# A helical minibinder against an ArsR family regulator

The site on this ArsR family transcriptional regulator, from Alphaproteobacteria, posed a mixed chemical problem. Leucine, valine and aromatic side chains lay close to arginines, asparagines and glutamates, so a binder had to cover nonpolar surface while accommodating the polar groups beside it.

Target sequence: MADSKKKRRNPRLCRSVGEASDLLKALANPNRLSIICLLLEGESSVSEIESELGIRQPTLSQQLGELREAGMVATRRDAKHVYYRVADDRAGRIVKTLREVFSHLEDWCDQLPARRKSDGAGPADLMLYG

Starting binder: SNFSEESEKELEIIIIAGMLASAMFEDLAKEEDPEEIAFNRKFALRFSEASIKKVEKALESGNLDDDERELAEDALEMLEKLRKLLSQ

Nothing was measured in a laboratory: all structures were computed, and each effect was judged from a model's assessment of the interface. Every mutant was made from, and compared with, the best design so far, called the template. Edited positions belong to the binder, and the residues they touched belong to the target.

## The polar border

The first mutant carried R46K, in the binder's second helix, where arginine had rested against the target's Q111 and formed a hydrogen bond with it. Predicted binding was essentially unchanged, and the template was retained. The shorter lysine left Q111 and only grazed F102, while the binder's E12 gained a salt bridge to R93. Either the original hydrogen bond mattered little or the new pairing offset its loss.

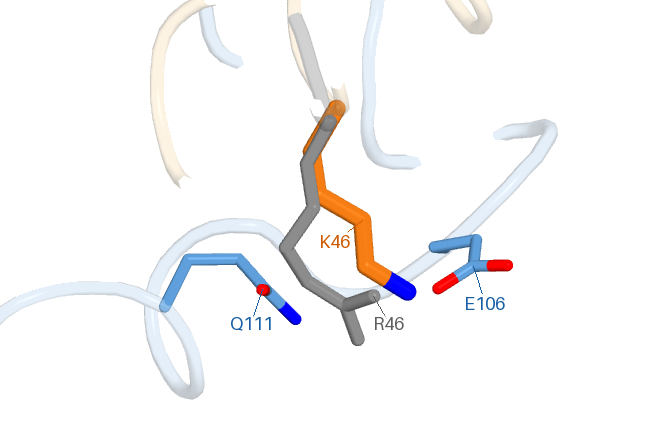
R46K near the target's E106 and Q111, with the old side chain gray, the new one orange and target residues blue. In every panel, a dashed line is a polar contact in that particular model; the text follows the consensus of the predictions, so the two can differ.

D27N altered an aspartate in the first helix that accepted a hydrogen bond from N29 and formed a salt bridge with R32, although it also lay near the like charge of E66. This mutant was predicted to bind much more weakly and was discarded. Asparagine bonded instead to the backbone of K25 and A28, and the binder's M19 lost touch with V17. Since the two side chains are nearly the same size, the likely cause was the missing carboxylate, whose pairing with R32 apparently outweighed any repulsion from E66.

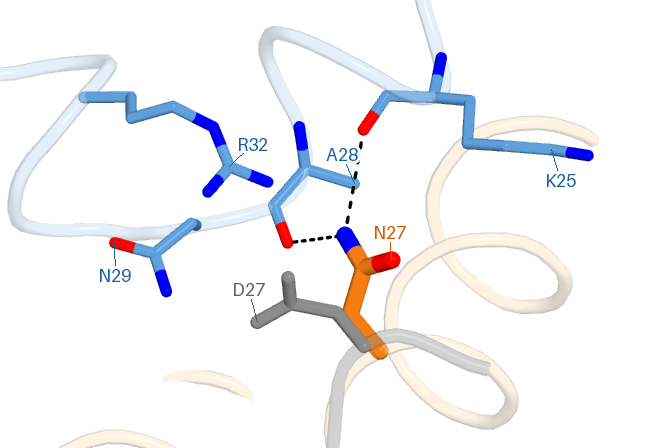
D27N with the target's K25, A28, N29 and R32.

## The nonpolar surface around the target's A28

L20F replaced a first-helix leucine that sat against the target's L24, A28 and L98. The modelled interaction got stronger, and this mutant became the template. Phenylalanine kept those partners and also reached L27, while the binder's I16 gained contact with L24. The broader ring probably filled this hydrophobic patch more completely, without introducing any polar group that needed a partner.

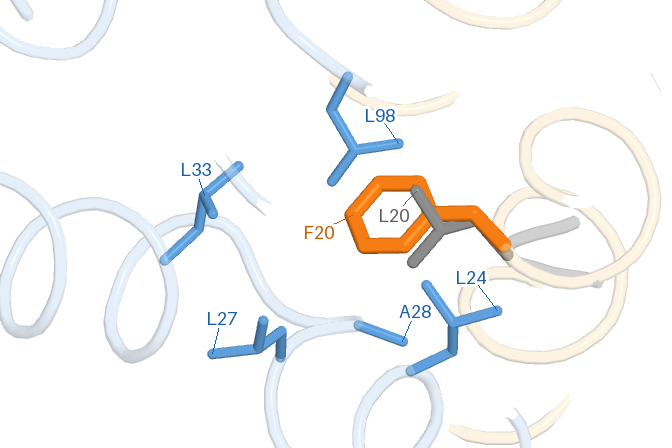
L20F among the target's L24, L27, A28, L33 and L98.

One helical turn along, M24W put tryptophan in place of a methionine that leaned on A28. The calculation strongly disfavored it, so methionine stayed. The indole touched N29, P30 and L33 as well as A28, but the binder shifted its pose, with its L11 now meeting R9. The rigid ring may have been too large for the original arrangement, a reminder that additional contacts need not mean a better fit.

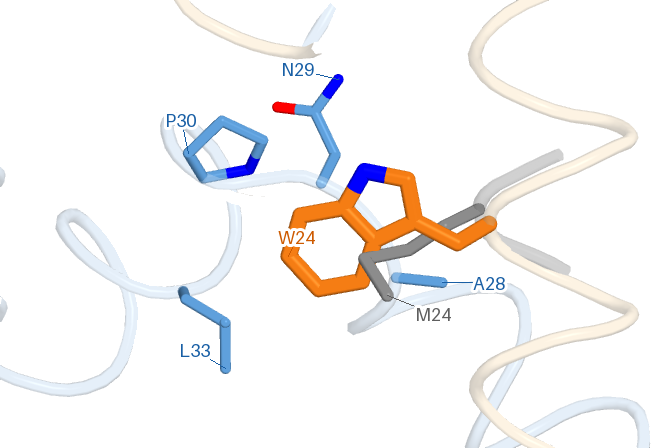
M24W beside the target's A28, N29, P30 and L33.

## Edges of the two helices

Near the start of the first helix, E8G removed a glutamate that formed a salt bridge with the target's R12 in the template. The edit made no appreciable difference to predicted binding and was not adopted. Glycine had no lasting contact with the target. A peripheral ion pair competes with surrounding water, which may explain why this one was dispensable.

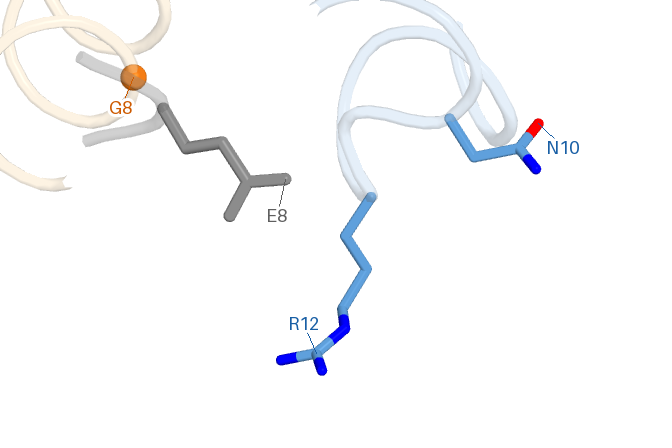
E8G near the target's N10 and R12.

The next mutant combined M24T in the first helix with K54Y in the second. Methionine had touched A28, and lysine had lain against V101. Together the edits were predicted to improve binding, and both passed into the template alongside F20. Threonine maintained the A28 contact with a smaller side chain, while tyrosine merely brushed E100. These contacts did not explain the gain, and neither edit could be credited individually.

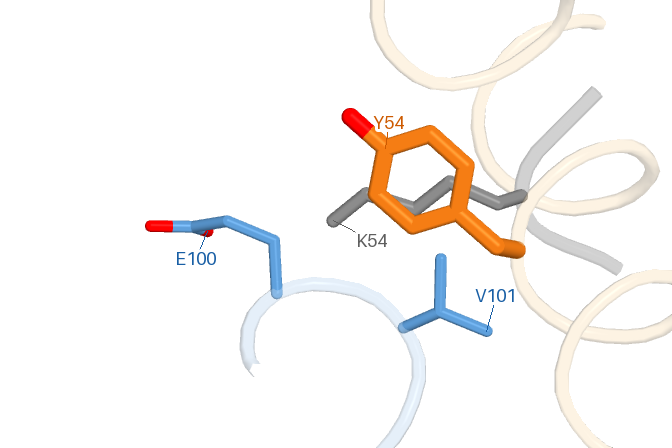
K54Y with the target's E100 and V101.

K42A shortened a second-helix lysine that had no persistent partner on the target. By the model, the mutant was about as likely to bind as the template, which stood. Alanine made no steady contact either, although the neighboring binder residue F43 picked up L112. The position seemed to contribute little directly to recognition.

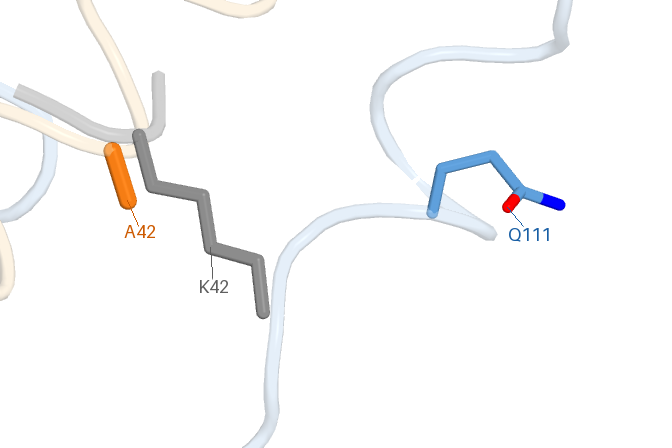
K42A in the vicinity of the target's Q111.

## The target helix bearing E100 and V101

I13Y and Y54S were introduced together. The isoleucine, in the first helix, had rested on E100, which the second-helix tyrosine touched only lightly. The pair was predicted to impair binding and was dropped. The new Y13 lay against T97, E100 and V101 and hydrogen-bonded to E100, whereas S54 had no regular partner. The pose shifted, and the binder's F43 lost W108. Bulk at position 13 might have displaced the binder, but the loss of the ring at 54 could also have been responsible.

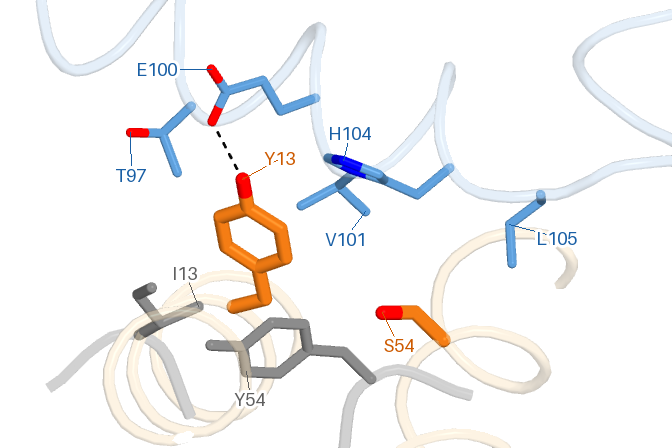
I13Y and Y54S with the target's T97, E100, V101, H104 and L105.

Another mutant paired E26Q in the first helix with S51D in the second, at residues that had only skimmed K25 and V101, respectively. The modelled interaction was neither clearly stronger nor weaker, leaving the template in place. Glutamine made no sustained contact, and aspartate settled against V101. A carboxylate has little to gain from valine, and the glutamate given up had been only marginally engaged.

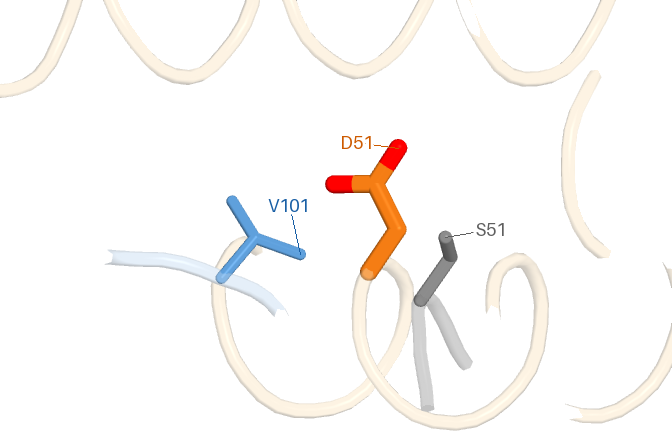
S51D next to the target's V101.

## The target's leucines and amino-terminal region

F20L returned leucine to the binder position where phenylalanine contacted L24, L27, A28 and L98. The mutant was predicted to bind more weakly, so F20 remained. Leucine preserved the other contacts but fell short of L27. This mirrored the earlier exchange and suggested that the ring's extra reach still mattered with T24 and Y54 present.

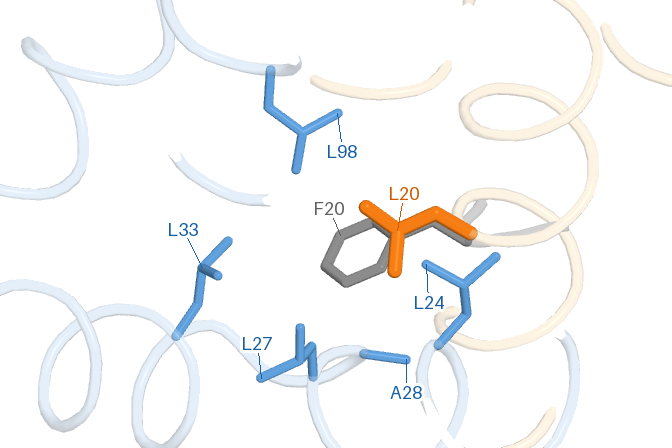
F20L amid the target's L24, L27, A28, L33 and L98.

E5H and E12I both changed the early part of the first helix, where E5 had no stable target contact and E12 lay against L13. The calculation had no real preference, and neither edit was kept. Histidine remained unengaged, isoleucine stayed on L13, and the binder's L11 and I15 gained contacts with L13 and V17, respectively. Added hydrophobic contact at this end apparently offered little.

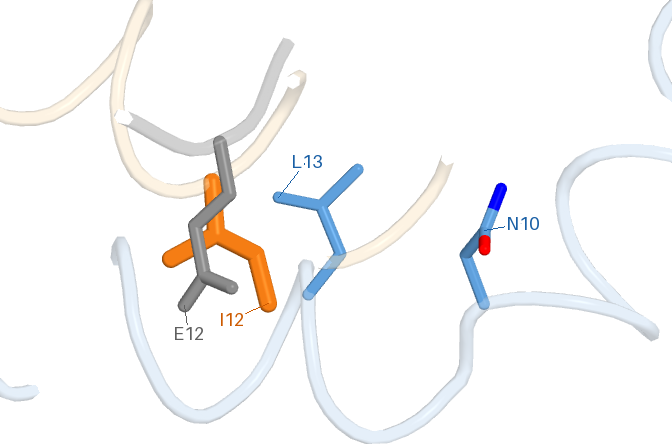
E12I near the target's N10 and L13.

## Glutamates on both binder helices

E8Y and E36W exchanged glutamates for aromatic residues. In the current template, E8 just reached R9 and N10, while E36, in the second helix, formed a hydrogen bond with N31 and a salt bridge with R115. The model found this mutant far less likely to bind, and it was set aside. Neither ring held a steady contact. The pose changed, with the binder's I13 moving from E100 to T97. Loss of the E36 interactions was a plausible cause, though this mutant alone could not separate the edits.

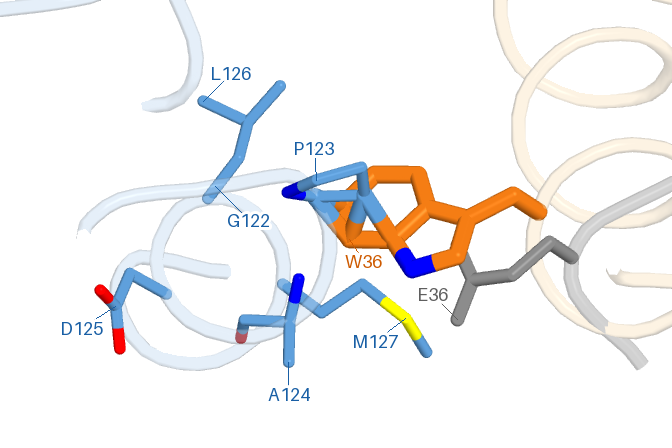
E36W, with the old binder laid onto the new pose and the target's G122 through M127 drawn.

E12Q neutralized the first-helix glutamate resting against L13. Predicted binding stayed about level, and the template did not change. Glutamine kept the same contact. With isoleucine also tolerated here, the contact probably relied on side-chain carbons and had no need for charge.

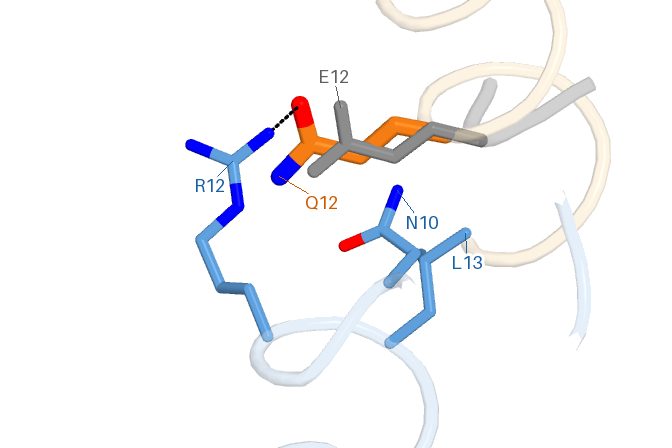
E12Q with the target's N10, R12 and L13.

E36W was then made alone, again replacing the partner of N31 and R115. The calculation heavily disfavored it, and glutamate was retained. The model could not place this binder reliably, so no new contacts could be assigned. E36W was thus sufficient for a large predicted loss without E8Y. Tryptophan cannot form the salt bridge and is much bulkier, and either difference might have been decisive.

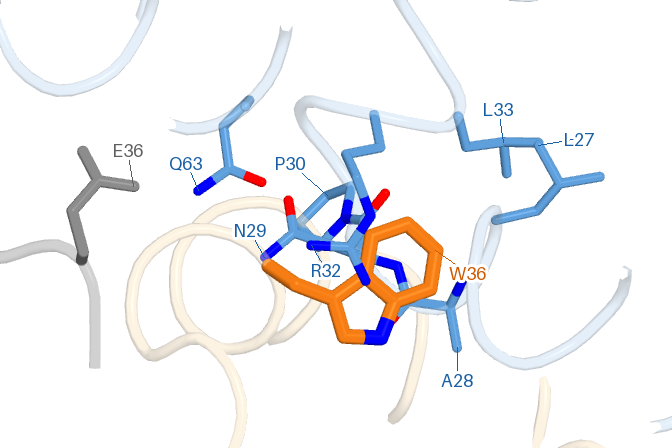
E36W, with the variant laid onto the earlier design's pose beside the target's L27, A28, N29, P30, R32, L33 and Q63.

E8Q and E35F came as a pair, changing a glutamate in slight contact with R9 and N10 and a second-helix glutamate with no consistent partner. They were predicted to leave binding much as it was and were not carried forward. Glutamine formed a hydrogen bond with N10, and phenylalanine met A114. Both contacts were probably too peripheral to matter much.

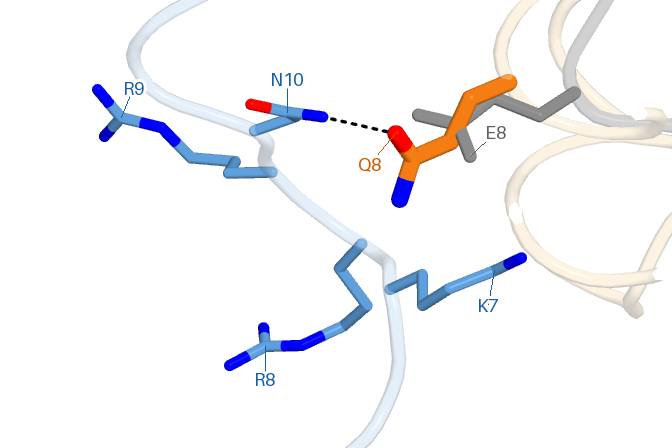
E8Q alongside the target's K7, R8, R9 and N10.

## Between the target's L24 and T97

I16V trimmed a first-helix isoleucine that touched L24 and T97. The modelled interaction hardly changed, and isoleucine stayed in the template. Valine reached the same residues, suggesting that a branched nonpolar side chain sufficed even when one carbon shorter.

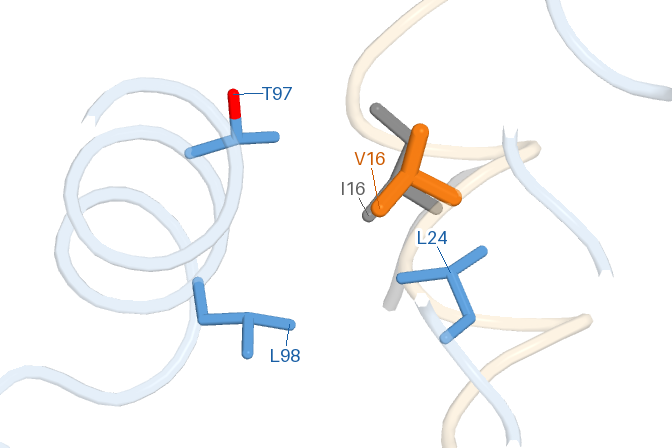
I16V with the target's L24, T97 and L98.

## What the target asked of a binder

The best design carried L20F, M24T and K54Y. It was predicted to bind more tightly than the starting binder, with a confidently modelled interface.

Final binder: SNFSEESEKELEIIIIAGMFASATFEDLAKEEDPEEIAFNRKFALRFSEASIKYVEKALESGNLDDDERELAEDALEMLEKLRKLLSQ

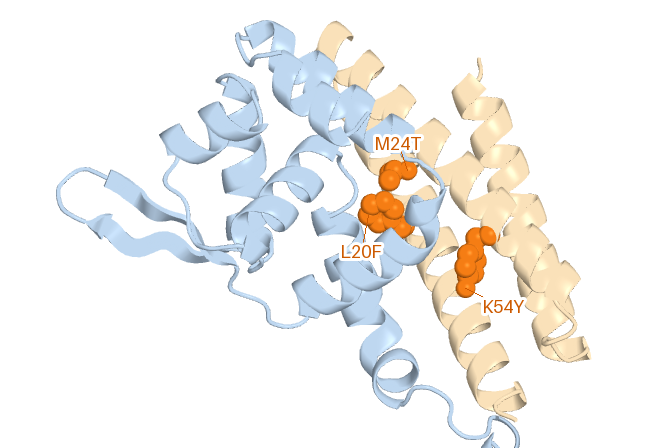
The final complex, with the target pale blue, the binder pale orange and the side chains that differ from the start as orange spheres.

The predictions favored a hydrophobic center held beside precisely placed acids. At binder position 20 they preferred phenylalanine to leucine against the target's L24, L27, A28 and L98, while position 16 accepted isoleucine or valine. The binder's M19, A23, F39, F43, F47 and A50 supplied further nonpolar contact, the phenylalanines covering a surface that included P30, L33, F102 and W108, but none of these positions was varied. T24 and Y54 were favored as a pair.

The calculation also favored keeping the binder's D27 against N29 and R32, and its E36 against N31 and R115. Positions 8, 12, 42 and 46 were more permissive. The changes to avoid, by the model, were neutralizing D27, placing tryptophan at 24 or 36, and combining tyrosine at 13 with serine at 54.